Client: Which surface does this minibinder cover on its target, the polymerase beta nucleotidyltransferase domain-containing protein from Chloroflexota?

The target sequence is: MLENFADFPSAEQLEPLARKFGLRLIVLFGSTARGVMNRESDIDLGVLSEKPLSLVQRRRLWSALSAFFPADVDLTMLDHADPLVSYQVASEGVILFETIPFAWETWKSYAVRRYWDTHKFRESQSAYLTRRAEELRHVALE

The starting binder is: MDYEEMRELAREAMKYSPPEIYPHYEELDRLFAEAARNGSNPELDRRIRRVFRAMNRAYARAAR

The two are predicted to dock like this:
């Protein structure tokens, strides 16, 4: 095993970086969080920031985070992640840093609910379109 | 994220939830408001944790 969680930074070690960049959450996900990791595996990190980060800020954040981990970091910004990506992080994620108690639990709740609601919305939209098509067929026949 | 931001996120999560879950999010909102005003303490944290557990059980039932 070339890597394991023992080589990962603690929340206390991450806190100064998180405050510098205004981060609310730092979450490990992907293959490493699932316990499937080797020397060449990227480390997938999801981050939630207080304010949207510019491209320059994201690059600096990536560089700073990379110094804490034993492998290449792949950074995902959760602020604007689509529902599927957010759900993946919520489902697989292991919290590395949260600004206050329950920040992670609250965000997970949001991400899971949002994902399932977009599924319900798609079904509701489909039902609407089906009903509208039937209405148009009836009008055309009559 | 401070407690006021957590209230906002909880309210957004509620909008995406079945009505059966609403009382749990409303309780979270009240508890986070108390934490924002008076700071957190072990008793408040226990109450918050209890709400999350109850909500997750209720959501599992409603999702069926």
């Amino acid at each position: 095993m070339l890597e394991n969680f023992a080589d990962f930074p603690s929340a206390e070690q991450l806190e100064p970086l998180a405050r510098k960049f205004g981060l609310r959450l730092i979450v490990l996900f992907g293959s490493t969080a699932r316990g499937v990791m080797n020397r060449e595996s990227d480390i997938d990190l999801g981050v939630l920031s207080e304010k949207p980060l510019s491209l320059v800020q994201r690059r600096r954040l990536w560089s700073a985070l990379s110094a804490f981990f034993p492998a290449d970091v792949d950074l995902t910004m959760l602020d604007h992640a689509d529902p599927l990506v957010s759900y993946q992080v919520a489902s697989e994620g292991v919290i590395l840093f949260e600004t206050i108690p329950f920040a992670w639990e609250t965000w997970k709740s949001y991400a899971v609910r949002r994902y399932w609601d977009t599924h319900k919305f798609r079904e509701s939209q489909s039902a609407y379109l089906t009903r509208r098509a039937e209405e148009l067929r009836h009008v055309a026949l009559e | 994220m401070d407690y006021e931001e957590m209230r906002e996120l909880a309210r957004e999560a509620m909008k995406y939830s079945p009505p059966e879950i609403y009382p749990h999010y409303e309780e979270l909102d009240r508890l986070f408001a108390e934490a924002a005003r008076n700071g957190s303490n072990p008793e408040l944290d226990r109450r918050i944790r209890r709400v999350f557990r109850a909500m997750n059980r209720a959501y599992a039932r409603a999702a069926r």

Consultant: Its three helices cover one face of a target helix, roughly A103 to D117, the preceding loop with I100 and F102, and R24 on a nearby strand. All structures and binding effects discussed here are computed, not measured. Each mutant is compared with the working design, the best one so far.

Client: What happens with S17→K? This binder serine, in the loop after helix 1, only grazes target R113.

Consultant: Predicted binding is sharply reduced, and the model cannot place the binder reliably. A long, positive lysine may be repelled by R113 or crowd the loop.

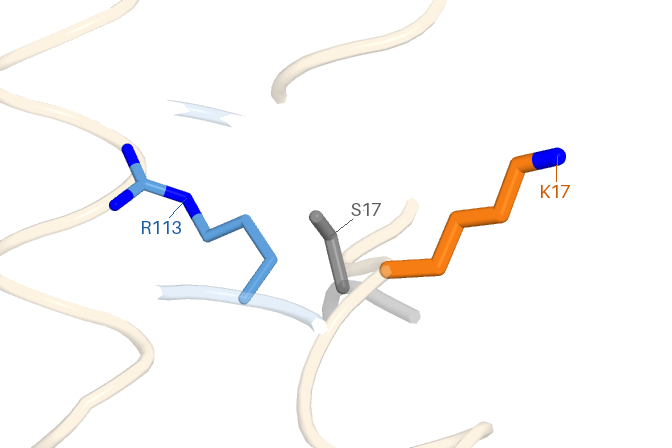
S17→K overlaid on the earlier pose near target R113, with the old side chain gray, the new one orange and target residues blue. Each close-up shows one of several predicted models, with close polar atoms joined by dashes; a bond that most other predictions lack is treated as absent in the text.

Client: And F52→Y, in binder helix 3? The phenylalanine rests against target F102, E105 and T106.

Consultant: Predicted binding is essentially unchanged, so F52 stays. Tyrosine keeps that packing and hydrogen bonds to T106, while binder N56 gains a bond to target R113. The new bonds may only repay the cost of taking polar groups out of water.

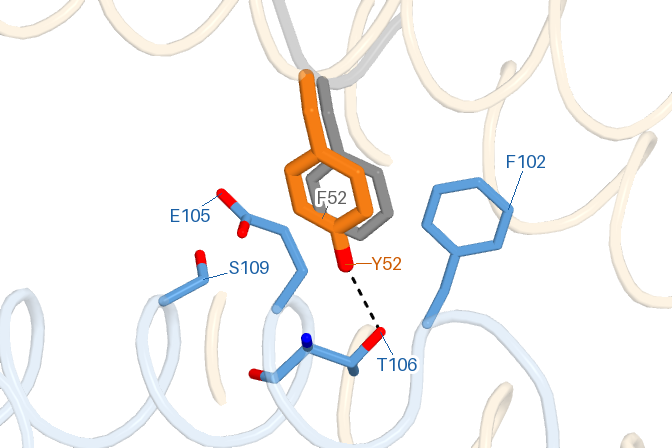
F52→Y beside target F102, E105, T106 and S109.

Client: Further along helix 3, Y59 lies against target R113. What does Y59→A do?

Consultant: By the model, this mutant is far less likely to bind. No dependable pose emerges, but alanine presumably removes a broad surface that supports the arginine side chain.

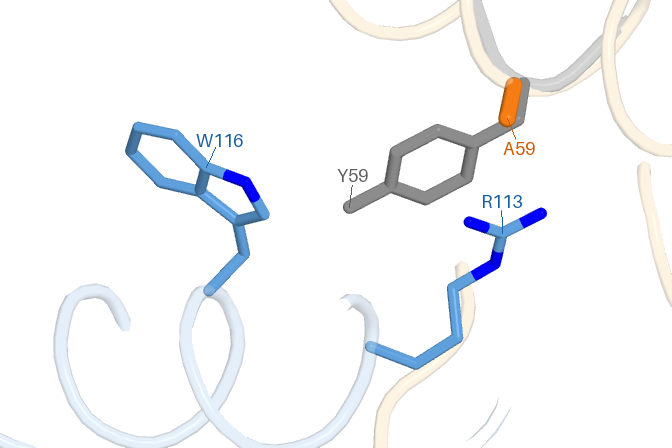
Y59→A overlaid on the earlier pose, with target R113 and W116.

Client: How about F52→H, another ring for the binder position touching target F102, E105 and T106?

Consultant: Predicted binding is reduced. Histidine still meets F102 and E105 but loses T106. Since tyrosine is tolerated, the site seems to prefer a larger, more hydrophobic ring.

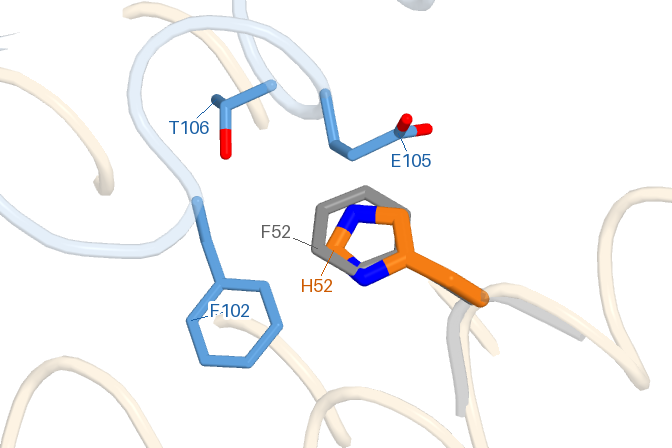
F52→H with target F102, E105 and T106.

Client: In binder helix 2, F32 makes slight contact with target T106. What about F32→Y?

Consultant: Predicted binding is improved, and this becomes the working design. The added hydroxyl hydrogen bonds to T106, probably bridging a gap while the ring keeps its place.

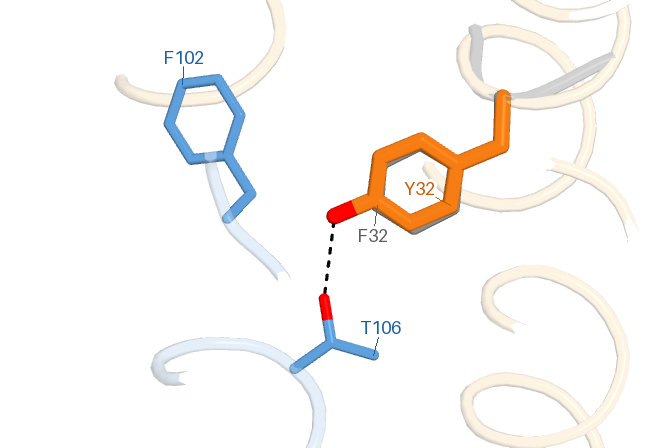
F32→Y near target F102 and T106.

Client: What follows from N56→F? This helix 3 asparagine brushes target E105 and R113.

Consultant: Predicted binding drops steeply. Phenylalanine retains only a faint contact with E105, although binder S17 gains a hydrogen bond to R113. A bulky nonpolar ring may suit these charged surroundings poorly.

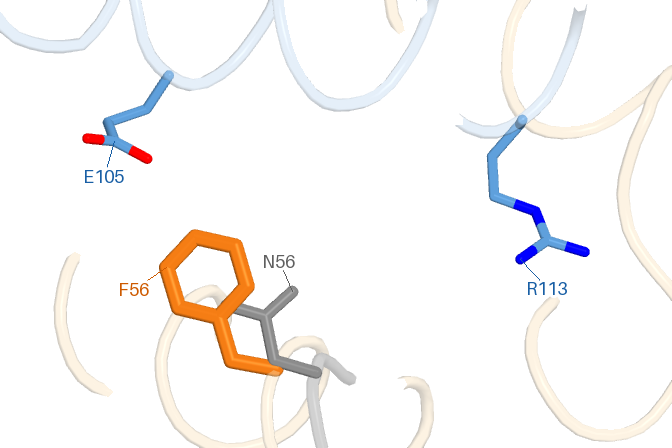
N56→F with target E105 and R113.

Client: Binder A13, in helix 1, sits against target Y110. How does A13→E fare?

Consultant: It is much less likely to bind, by the model, which finds no convincing arrangement. Alanine's methyl group probably allows a close approach that the larger, charged glutamate prevents.

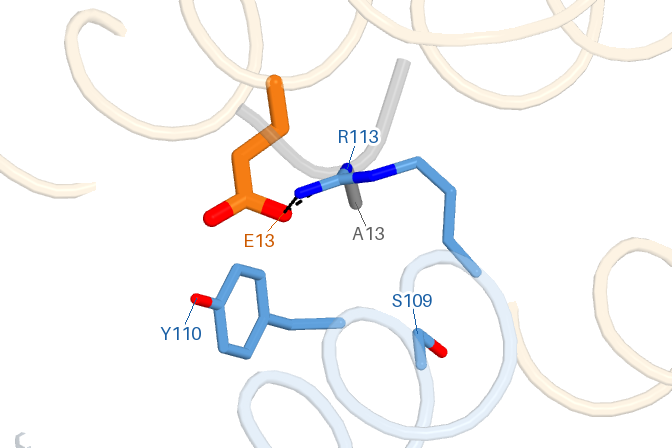
A13→E beside target S109, Y110 and R113.

Client: Binder Y32 now hydrogen bonds to target T106. What does Y32→G do?

Consultant: Predicted binding is greatly reduced, with no reliable pose. Glycine removes both hydroxyl and ring and tends to destabilize helices, so the damage may extend to the binder's own fold.

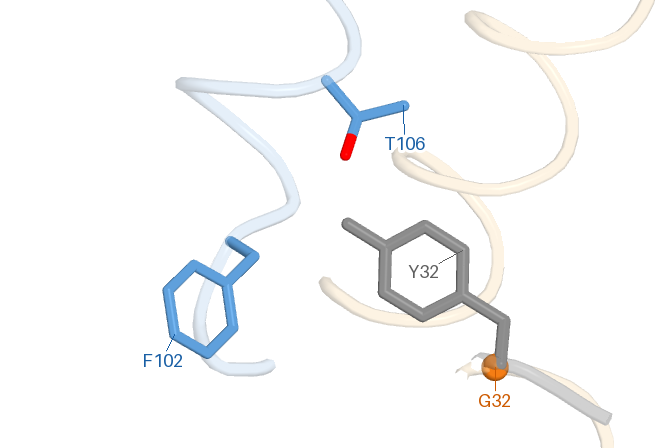
Y32→G overlaid on the earlier pose, near target F102 and T106.

Client: And M6→L in helix 1? The methionine nestles against target I100, F102 and A103.

Consultant: This mutant is more likely to bind, by the model, and L6 joins Y32 in the working design. Leucine touches I100 and A103, binder Y32 now meets F102, and binder I21 meets target R113. Binder M1 loses its backbone hydrogen bond to target T99. The less flexible leucine may help the helices settle against the target.

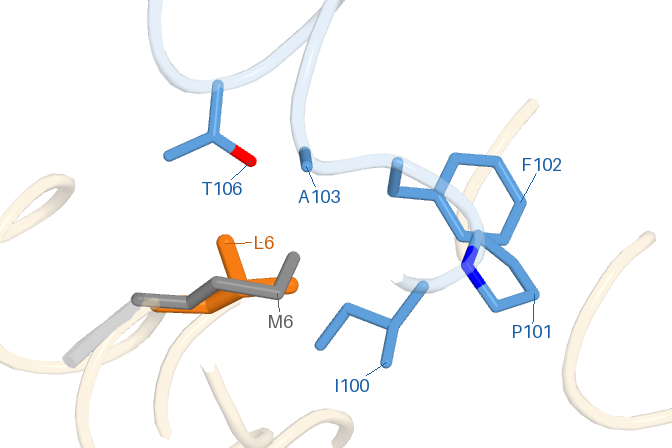
M6→L among target I100, P101, F102, A103 and T106.

Client: With L6 in place, binder A13 still contacts target Y110. What does A13→E give here?

Consultant: Predicted binding is again far lower, and the placement is uncertain. The substitution at position 6 apparently does nothing to accommodate glutamate.

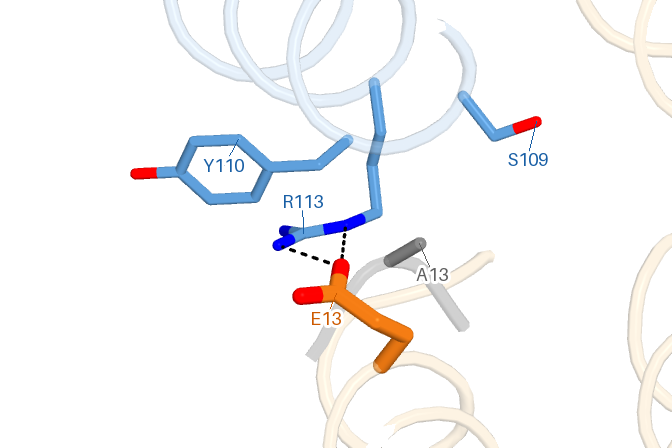
A13→E in the L6 background, with target S109, Y110 and R113.

Client: What about A10→H, where the helix 1 alanine just reaches target T106?

Consultant: The model makes binding much less likely. Histidine also only skims T106, while binder L6 gains contact with T106 and binder N56 bonds to target R113. These contacts do not explain the loss.

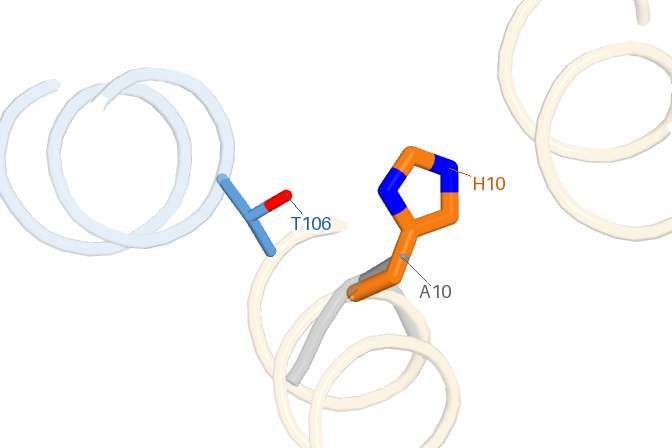
A10→H next to target T106.

Client: At the binder's N-terminus, M1 leans on target R24 and T99. How does M1→F compare?

Consultant: Predicted binding is about the same, so M1 remains. Phenylalanine contacts target R24, L48, I100 and A103 and restores the backbone bond to T99. Binder Y59 gains target W116, but binder I21 loses target R113. Extra contacts at a potentially mobile chain end may be worth little.

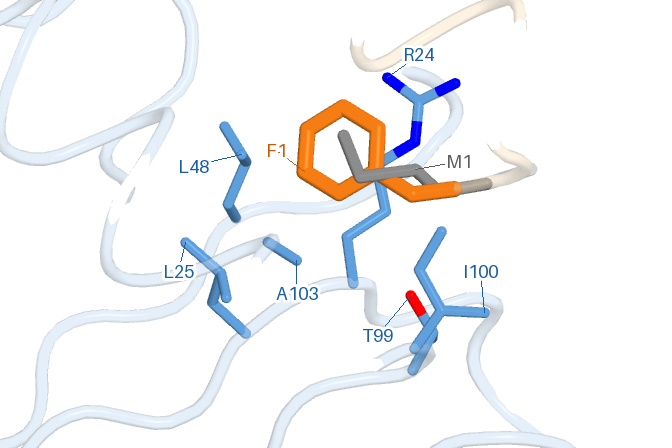
M1→F with target R24, L48, T99, I100 and A103.

Client: And M55→I? This helix 3 methionine lightly touches target S109 and R113.

Consultant: There is no appreciable change in predicted binding, and the substitution is not kept. Isoleucine grazes only S109, and binder I21 loses its contact with R113. Neither side chain seems to contribute much to the interface.

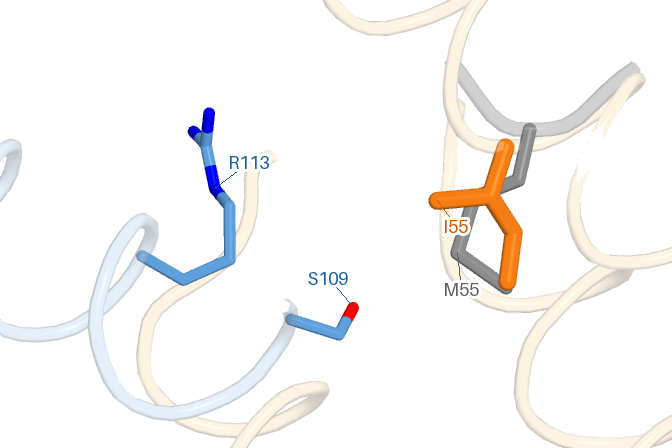
M55→I near target S109 and R113.

Client: Returning to binder A13, against target Y110, what does A13→K do?

Consultant: Predicted binding is severely reduced, and no trustworthy pose appears. Both charges fare badly here, which suggests a problem with size or burying a charge, whatever its sign.

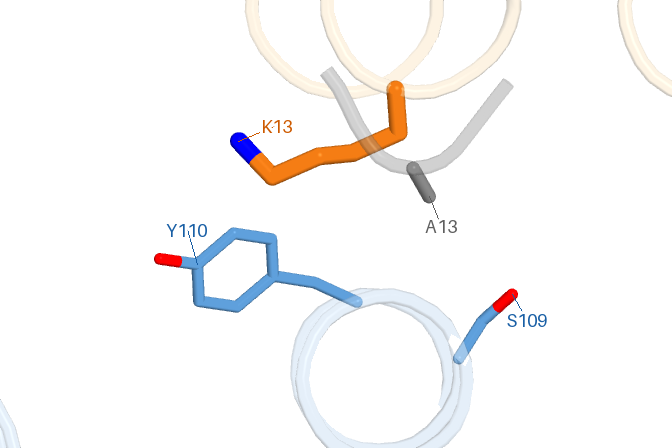
A13→K beside target S109 and Y110.

Client: What if that same contact with target Y110 gets an uncharged ring, through A13→F?

Consultant: This mutant is also far less likely to bind, by the model. The ring contacts target T106, S109 and Y110, and binder M1 reaches target I100, but binder Y25 loses its hydrogen bonds to target S109 and R113. Bulk is the likely common cause, since all three replacements could wedge the helices apart.

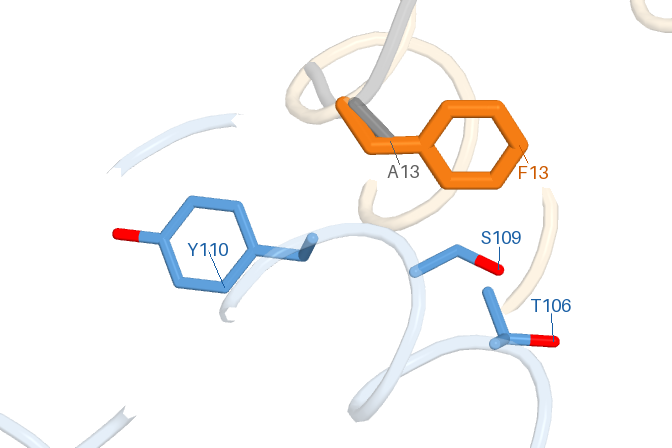
A13→F with target T106, S109 and Y110.

Client: Early in helix 1, Y3 covers target I100. What comes of Y3→R?

Consultant: A large reduction in predicted binding, with no well-defined complex. Charged, flexible arginine is probably a poor substitute for an aromatic ring over this hydrophobic side chain.

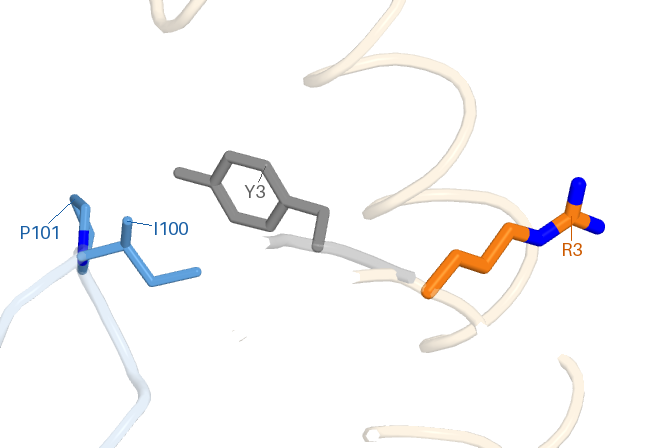
Y3→R overlaid on the earlier pose, with target I100 and P101.

Client: In helix 3, R49 lies along target F102. How about R49→K?

Consultant: Predicted binding holds roughly level, and R49 stays. Lysine also lies against F102, so the contact probably relies on the hydrocarbon stretch that both side chains offer.

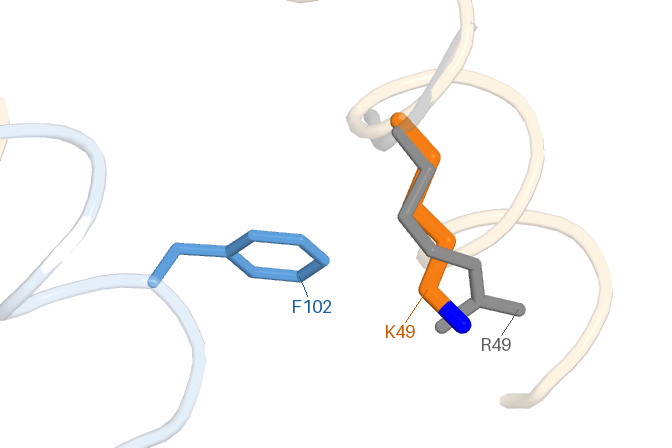
R49→K beside target F102.

Client: Near the end of helix 3, A63 has no consistent target contact. What does A63→L do?

Consultant: It improves predicted binding, so L63 enters the working design. Leucine reaches target W116, binder Y59 adds contact with target V112, and binder N56 hydrogen bonds to target R113. Covering the tryptophan with a longer hydrophobic side chain plausibly steadies this end of the helix.

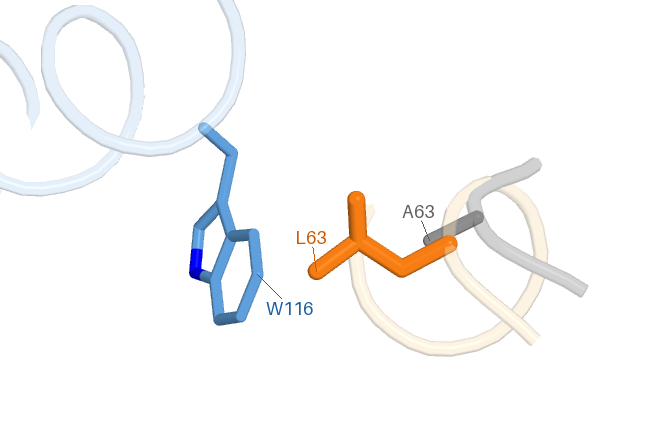
A63→L with target W116.

Client: Now that binder N56 hydrogen bonds to target R113, how does N56→F fare?

Consultant: Predicted binding is strongly reduced, as before. The ring now packs against target K108, S109 and V112, but cannot replace asparagine's hydrogen bond, and binder Y25 also loses its bond to R113. In both backgrounds, phenylalanine may disturb the polar arrangement around that arginine.

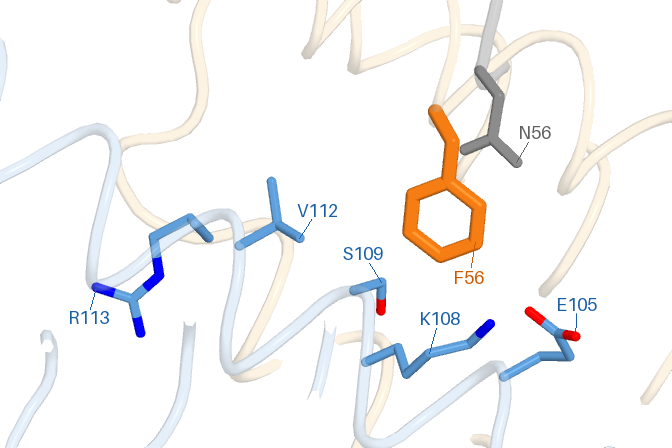
N56→F among target E105, K108, S109, V112 and R113.

Client: Which design is best overall?

Consultant: The one combining M6→L, F32→Y and A63→L. By the model, it is far more likely to bind than the starting design, and its interface is predicted with confidence.

Its sequence is: MDYEELRELAREAMKYSPPEIYPHYEELDRLYAEAARNGSNPELDRRIRRVFRAMNRAYARALR

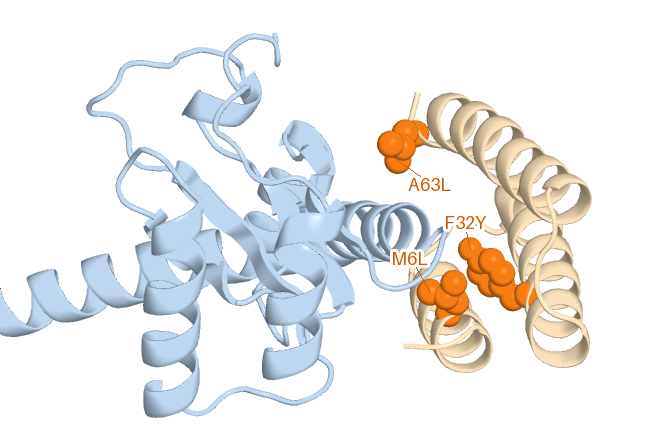
The whole final complex, with the target pale blue, the binder pale orange and the substituted side chains L6, Y32 and L63 as orange spheres.

Client: So what does this target want from a binder?

Consultant: The predictions favor hydrophobic cover at both ends of the site. At the loop end, binder Y3 and L6 cover target I100, while L6, Y32, I48, R49 and F52 gather around target F102. Position 52 accepts phenylalanine or tyrosine, and 49 arginine or lysine. At the other end, binder Y59 lies on target V112 and R113, and L63 reaches target W116.

In between, they favor a close fit and well-placed polar groups: a small alanine at binder position 13 against target Y110, binder Y32 bonded to target T106, and binder Y25 and N56 bonded to target R113. Binder L9 and Y16 also flank Y110, and binder E5 forms a salt bridge with target R24, though no mutant tests these three or Y25 directly.

They disfavor larger side chains at binder positions 10 and 13, arginine at 3, lysine at 17, histidine at 52, phenylalanine at 56, and removing the rings at 32 or 59. Added contacts alone do not ensure better predicted binding, especially when they displace hydrogen bonds to target R113.